Mutating a nanobody against a Telmatospirillum ACT domain-containing protein

The target was an ACT domain-containing protein from Telmatospirillum.

Target sequence: MNAALPPTLTTHLVSVVADADPGLLARLSGVLARLEILPLQIYSRLHQDAERRGGQADDNSAHLEIDLYLSAASAGNKDRLVALLRAMVGVESVATSA

Starting nanobody sequence: QVQLVESVGGLVQPGDSLRLSCAASGPDFDLYAVAWFRQVPGKEREFVSHISLRGFTDYADSVEGRFTISRDSAKRTVYLQMNTLAPEDTAAYYCAARFGQPPNYRNPATYDSWGQGTLVTVSS

Computed backbone of the complex, before any changes:
Amino acid sequence: MNAALPPTLTTHLVSVVADADPGLLARLSGVLARLEILPLQIYSRLHQDAERRGGQADDNSAHLEIDLYLSAASAGNKDRLVALLRAMVGVESVATSA
Amino acid sequence: QVQLVESVGGLVQPGDSLRLSCAASGPDFDLYAVAWFRQVPGKEREFVSHISLRGFTDYADSVEGRFTISRDSAKRTVYLQMNTLAPEDTAAYYCAARFGQPPNYRNPATYDSWGQGTLVTVSS
């Protein structure tokens, strides 16, 4: 199976960097439900402070990287989703496709 | 999708450094994850390094501590700084990109945009 996304402009991306907080995923899912958005794909990855993992100092500034792939049908609520995510406790930043 | 062009590689001696660049054209490059792969003739492409669209990095064990991947959004370019080069680093180097973060970012099959490759030769 090829994991590559379609090369078209109809797929929108909302990318979130957040604190490594287990409750964050629950809160994010709640926002999606409130806005009636069902993403085509959700990707989530936990990153340690240094991507090099293993040999690093033991400080624990871990982050979640969360990507939400939205259909064109869901994109009508993209601006509202981004605004709610940027206001969410624990969210450091949100990047989105134009 | 984006189009990628690698810098010219080179012939260097063991212990030398070389910086490769991967320049991108196309919309939304800041939302693409980028990886470097390398290939020796007769072998499959080998993962070298990855940088997510949000700047998180990873490296193959064989290059850890010697290579550094970085990106410059203003120049729409990803770099691979290769230090302490050794003969086993001789290969064609390819940059690759994918819209969003690929779950299997070490697998070449996950990337849909590729540069044409640039040869790096470390003499011995």

All structures and binding outcomes described here were computed, not measured.

The first candidate carried P103A in CDR3, where Pro103 rested against target Tyr43. The mutation was predicted to destabilize the complex, and the starting design remained the incumbent, the best design so far. No reliable pose emerged. Proline may have served both to meet the aromatic ring and to hold the loop in shape.

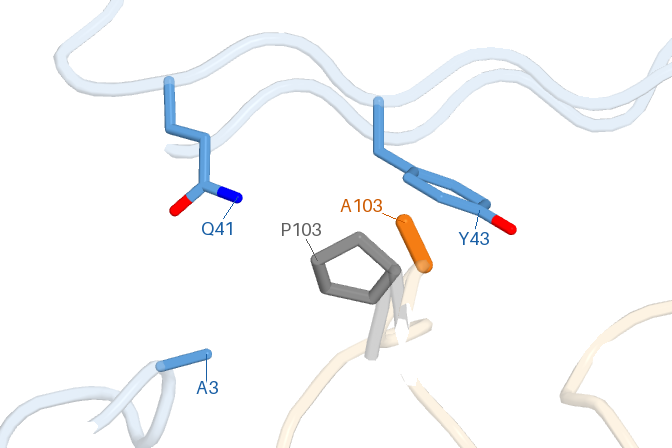
P103A overlaid on the earlier pose near target Gln41 and Tyr43, with the old side chain gray, the new one orange and target residues blue. Dashes in these pictures mark polar contacts in a single prediction; the text counts only contacts that most of the models share.

R54H changed a CDR2 arginine that hydrogen-bonded to target Ser15 and Ser93 and lay against Val17 and Glu65. Relative to the incumbent, it raised predicted affinity and was kept. His54 retained these partners except Ser93. Elsewhere, binder Leu31 reached target Ala95 and Thr96, and binder Gln101 bonded to the backbone of target Glu65, while binder Tyr105 lost its hydrogen bond to target Arg45. The shorter side chain perhaps let neighboring loops settle closer.

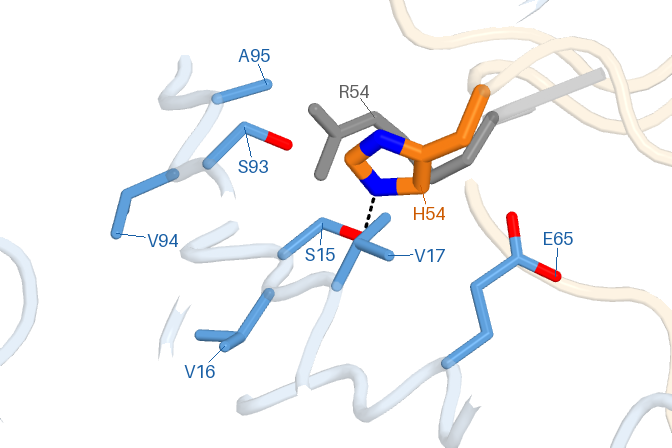
R54H beside target Ser15, Val17, Glu65 and Ser93.

The next candidate combined L31H in CDR1 with F56E in CDR2. Leu31 touched target Leu13, Ala95, Thr96 and Ser97, while Phe56 lay against target Val17, His47, His63 and Glu65. Swapped into the incumbent, the pair severely impaired predicted binding and gave no dependable pose. Both mutations made a hydrophobic contact residue polar, but their effects could not be separated.

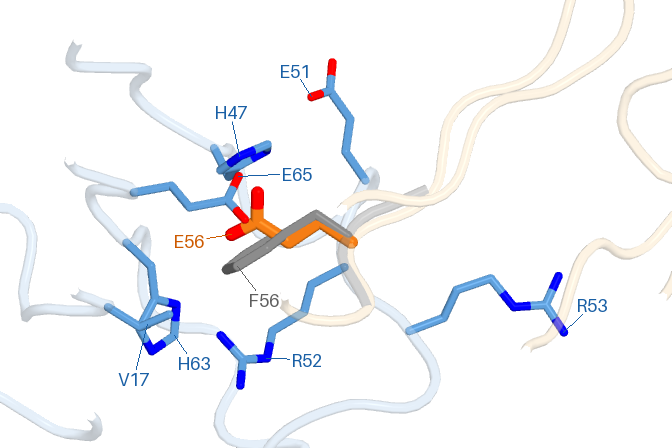
F56E overlaid on the earlier pose near target Val17, His47, His63 and Glu65.

L53H replaced a CDR2 leucine that only grazed target Leu13, Ser15, Glu65 and Asp67. It appeared unfavorable to modelled binding and was dropped. Yet His53 hydrogen-bonded to target Ser15 and Asp67, and binder Thr57 gained a backbone bond with target Arg52. These gains do not explain the result, although new hydrogen bonds may fail to repay the cost of removing water from polar groups.

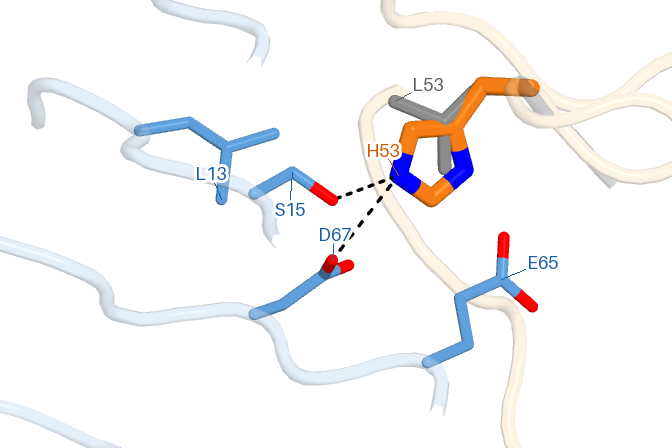
L53H beside target Leu13, Ser15, Glu65 and Asp67.

F56I put a branched aliphatic side chain in place of the ring that met target Val17, His47, His63 and Glu65. This variant was predicted to be a much weaker binder than the incumbent and could not be placed reliably. Hydrophobicity alone was apparently insufficient, perhaps because a flat ring fits better against the target's histidines.

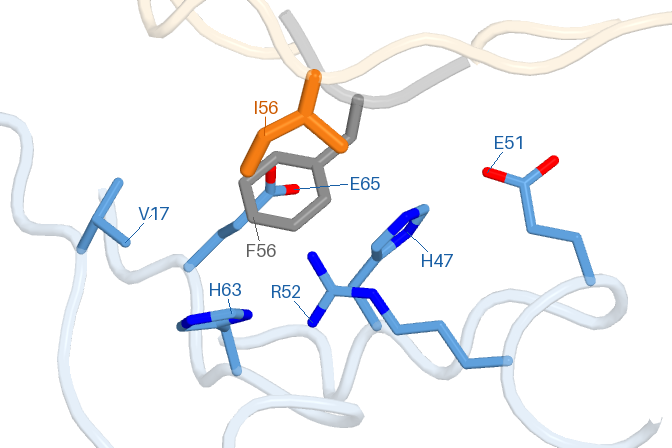
F56I among target Val17, His47, His63 and Glu65.

Q101N shortened a CDR3 glutamine that touched target Tyr43 and hydrogen-bonded, through side chain or backbone, with Glu65, Asp67 and Tyr69. The mutation stabilized the modelled complex and joined R54H in the incumbent. Asn101 bonded to the side chains of target Glu65 and Asp67 and kept the backbone bond to Asp67. Binder His54, Gly55 and Thr57 gained backbone bonds to target Glu65, Gly54 and Arg52, respectively, while binder Pro102 lost its bond to target Arg45. The shorter amide probably sat at a better distance from the acidic pair.

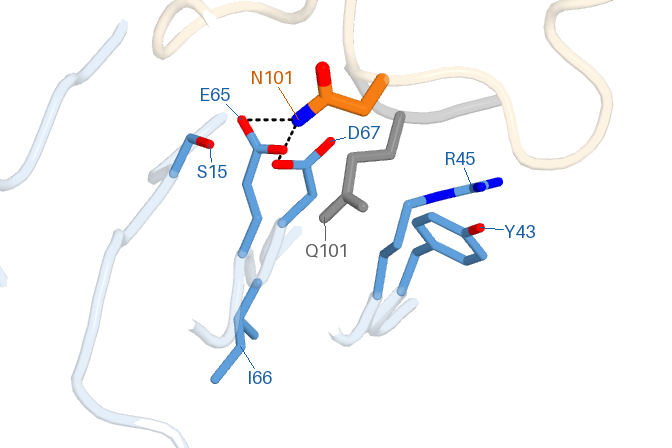
Q101N beside target Tyr43, Glu65 and Asp67.

H54Y and F56E were then made together in CDR2. His54 contacted target Ser15, Val17, Arg53 and Glu65, and Phe56 met target Val17, His47, Arg53, His63 and Glu65. With the incumbent as the baseline, the pair sharply lowered predicted affinity, leaving no trustworthy pose. Tyrosine might have crowded its site, or glutamate might have been repelled by target Glu65, but neither mutation was tested alone.

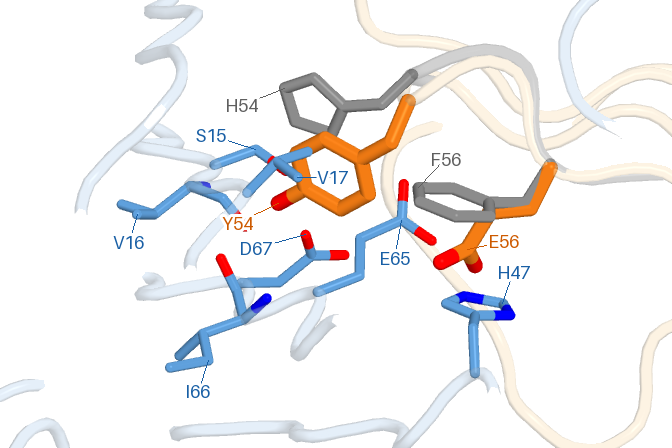
The H54Y and F56E candidate overlaid on the earlier pose near target Ser15, Val17, His47 and Glu65.

L31E introduced a charge where the CDR1 leucine touched target Leu13 and the stretch from Ala95 to Ser97. Placed in the incumbent, it greatly impaired computed binding. Glu31 still reached target Leu13 and bonded to the Ser97 backbone, but left Ala95 and Thr96. Binder Asp28 lost touch with target Ser97 and binder His54 lost its backbone bond to target Glu65, although binder Pro102 regained its bond to target Arg45. A carboxylate was probably costly to bury beside a leucine.

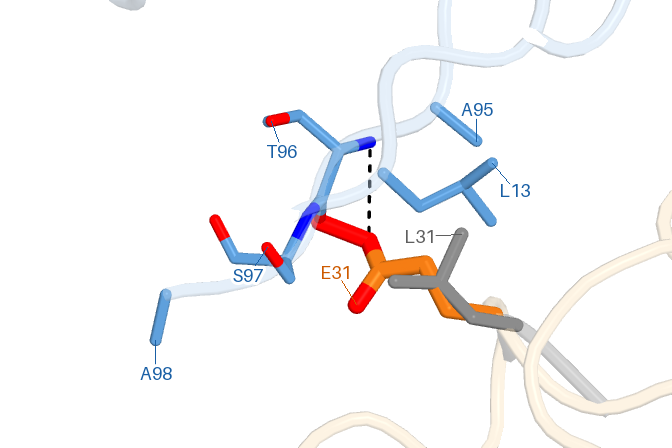
L31E beside target Leu13, Ala95, Thr96 and Ser97.

G55V added a side chain to a CDR2 glycine whose backbone bonded with that of target Gly54. It seemed inconsequential for predicted binding, and glycine stayed. Val55 lost the bond and merely brushed the target loop from Arg52 to Gly54, suggesting that the bond contributed little.

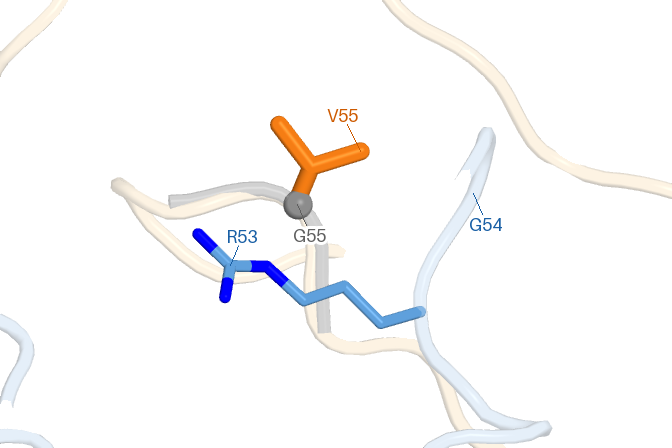
G55V near target Arg53 and Gly54.

Another candidate paired D30H in CDR1 with T110D in CDR3, replacing residues that had no lasting contact with the target. It was predicted to be a stronger binder, and both mutations were carried forward. His30 hydrogen-bonded to the backbone of target Thr96, Asp110 made no persistent contact, and binder Gly55 lost its bond with target Gly54. The new histidine bond offered a plausible explanation, but the gain could be assigned only to the pair.

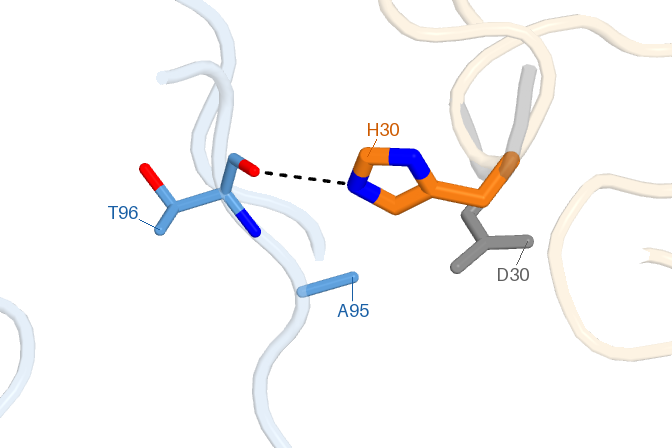
D30H beside target Ala95 and Thr96.

L31T placed a smaller, branched residue where leucine met target Leu13, Ala95, Thr96 and Ser97. It left the predicted stability of the complex about unchanged and was not adopted. Thr31 kept all these partners but Ala95, while binder Leu53 reached target Ser15 and binder Phe99 reached target Tyr69 and Ser97. Threonine's methyl group may have preserved enough nonpolar contact, with the neighbors making up the rest.

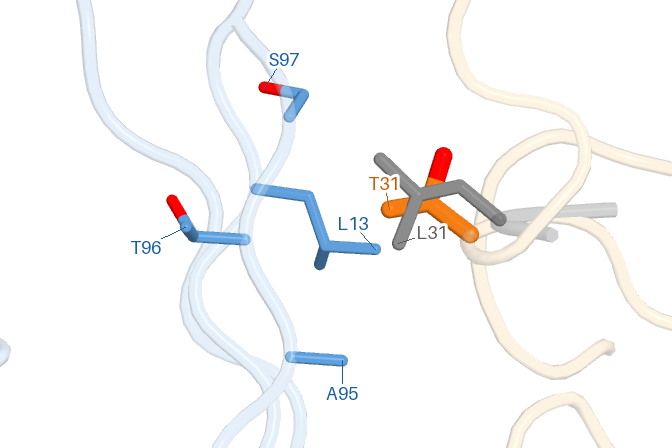
L31T beside target Leu13, Ala95, Thr96 and Ser97.

G55H altered the CDR2 glycine, which now only skimmed target Arg52 and Arg53. Computed affinity stayed near the baseline, so the incumbent stood. His55 touched the same residues just as lightly, suggesting that a side chain here had room but little to grip.

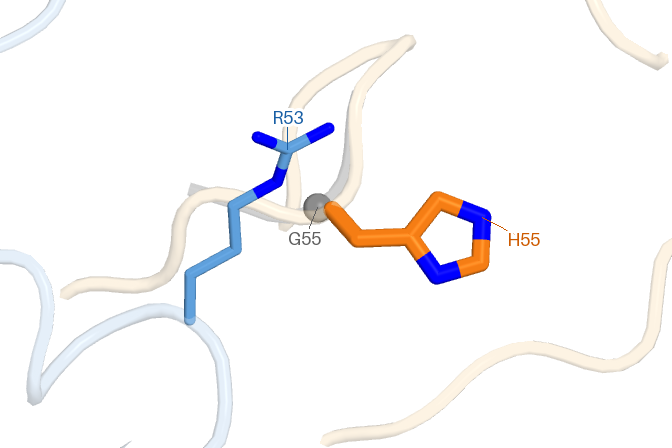
G55H near target Arg53.

F56Y added a hydroxyl to the ring lying against target Val17, His47, Arg53, His63 and Glu65. The swap did not appreciably alter predicted binding, and phenylalanine was retained. Tyr56 kept the same partners. Set beside the isoleucine result, this pointed to the aromatic ring as the important feature.

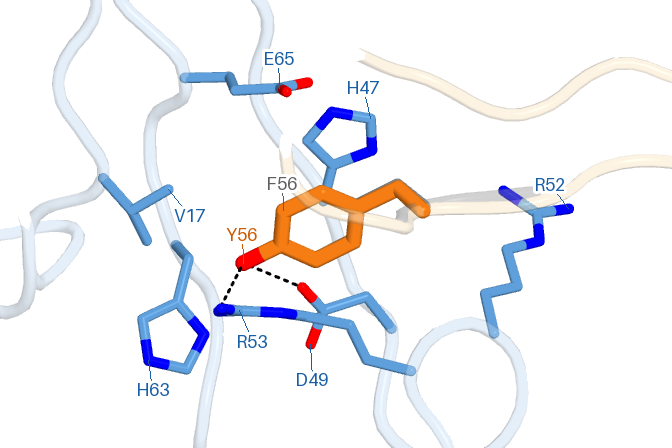
F56Y among target Val17, His47, Arg53, His63 and Glu65.

T57M lengthened a CDR2 residue in glancing contact with target Arg52. It appeared to make little difference to modelled binding and was not kept. Met57 lay along target Arg52 and Arg53 and formed a backbone bond with Arg52. Contact with this loop may have been worth too little to offset ordering a flexible side chain.

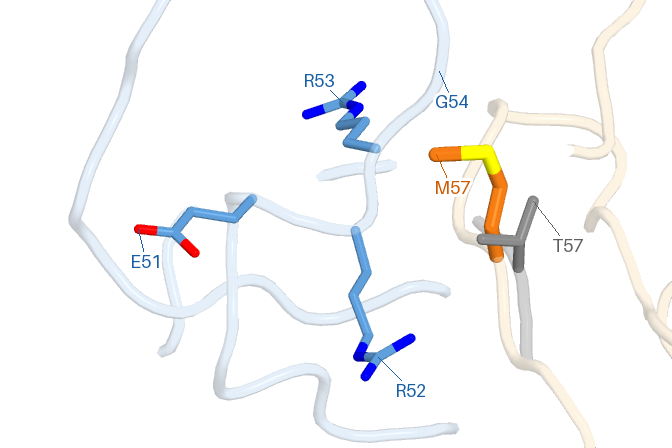
T57M beside target Glu51, Arg52, Arg53 and Gly54.

R106E reversed the charge of a CDR3 residue with no sustained target contact. The variant was predicted to bind more strongly and became the incumbent. Glu106 made no lasting contact either, but binder Asp58 formed a salt bridge with target Arg45, and binder Leu53 settled against target Ser15. The benefit was presumably indirect, arising from loop position or a better charge match to the target's arginines.

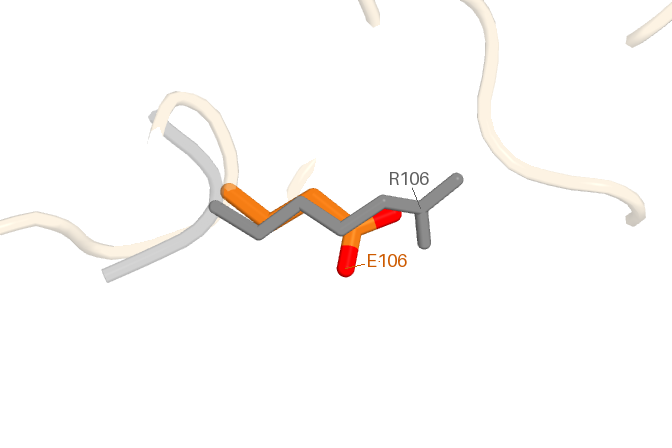
R106E, with no target residue close enough to be drawn.

N101F put an aromatic ring in place of the CDR3 amide that touched target Tyr43 and hydrogen-bonded to Glu65 and Asp67. It strongly destabilized the predicted complex. Phe101 leaned on target Tyr43 and Arg45 and made backbone bonds to Asp67 and Tyr69, but the side-chain bonds were gone. Binder His54 and Arg98 also lost bonds to target Glu65 and Tyr69, respectively. The ring probably deprived the acidic pair of a hydrogen-bond donor.

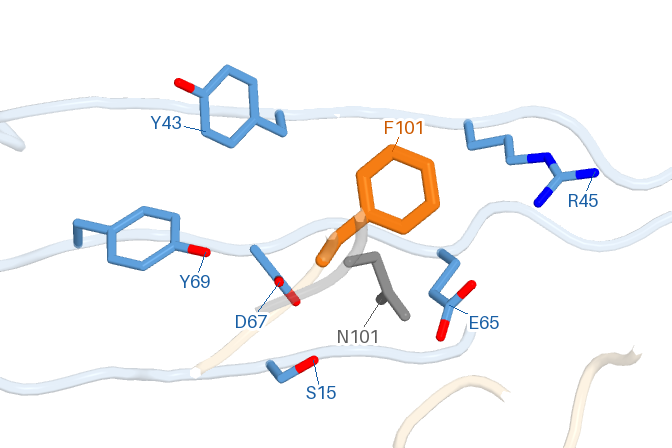
N101F among target Tyr43, Arg45, Glu65, Asp67 and Tyr69.

G55N replaced the CDR2 glycine, whose backbone was again bonded with target Gly54. Predicted affinity remained about level with that of the incumbent, which was retained. Asn55 gave up the bond and only grazed target Arg53, again suggesting that the bond was dispensable.

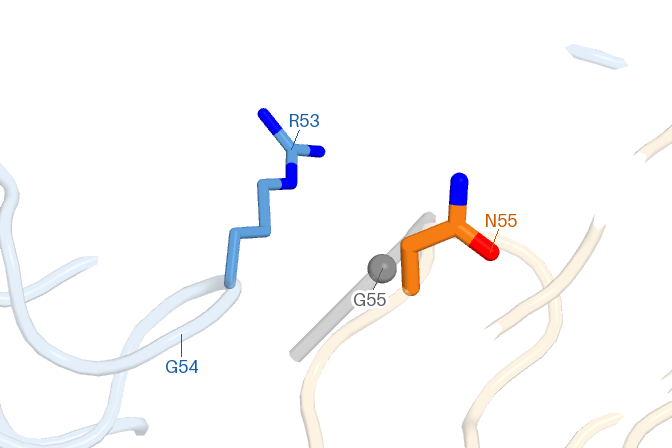
G55N near target Arg53 and Gly54.

L31N set an amide where the CDR1 leucine contacted target Leu13, Ala95, Thr96 and Ser97. Introduced into the incumbent, it impaired predicted binding and was rejected. Asn31 touched target Leu13 and bonded to the Thr96 backbone but lost Ala95 and Ser97. Binder Asp28 and Leu53 also lost their contacts with target Ser97 and Ser15, respectively. As with glutamate, a hydrogen bond apparently could not replace nonpolar contact.

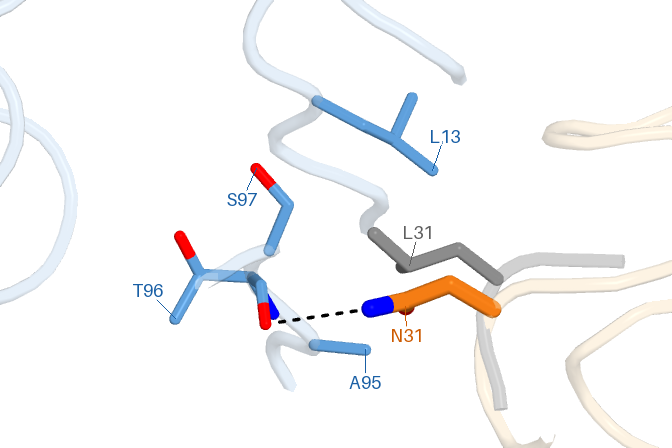
L31N beside target Leu13, Ala95, Thr96 and Ser97.

The best design overall therefore carried D30H, R54H, Q101N, R106E and T110D. It was predicted to bind far better than the starting nanobody, and its interface was modelled with confidence.

Final sequence, numbered sequentially along the chain as throughout: QVQLVESVGGLVQPGDSLRLSCAASGPDFHLYAVAWFRQVPGKEREFVSHISLHGFTDYADSVEGRFTISRDSAKRTVYLQMNTLAPEDTAAYYCAARFGNPPNYENPADYDSWGQGTLVTVSS

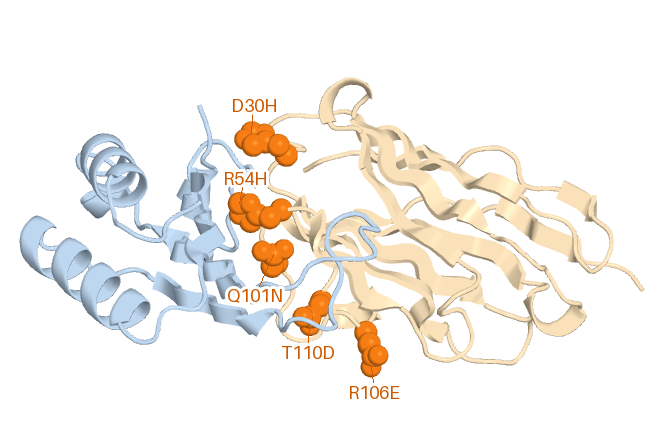
The final complex, with the target pale blue, the binder pale orange and side chains that differ from the start as orange spheres.

Against this target, the predictions favored an interface carried by binder positions 31, 54, 56 and 101. Position 31 called for an uncharged side chain offering nonpolar surface to target Leu13, either leucine or threonine. Histidine suited position 54 better than arginine beside target Ser15 and Val17. Position 56 called for phenylalanine or tyrosine against target Val17, His47 and His63, and position 101 for a short amide bonding to target Glu65 and Asp67. The predictions also favored keeping binder Pro103, placing glutamate at 106 and including His30 with Asp110, while positions 55 and 57 tolerated the mutations tried without gain. They disfavored glutamate or asparagine at 31, histidine at 53, loss of the ring at 56 and phenylalanine at 101, even where a mutation brought new hydrogen bonds.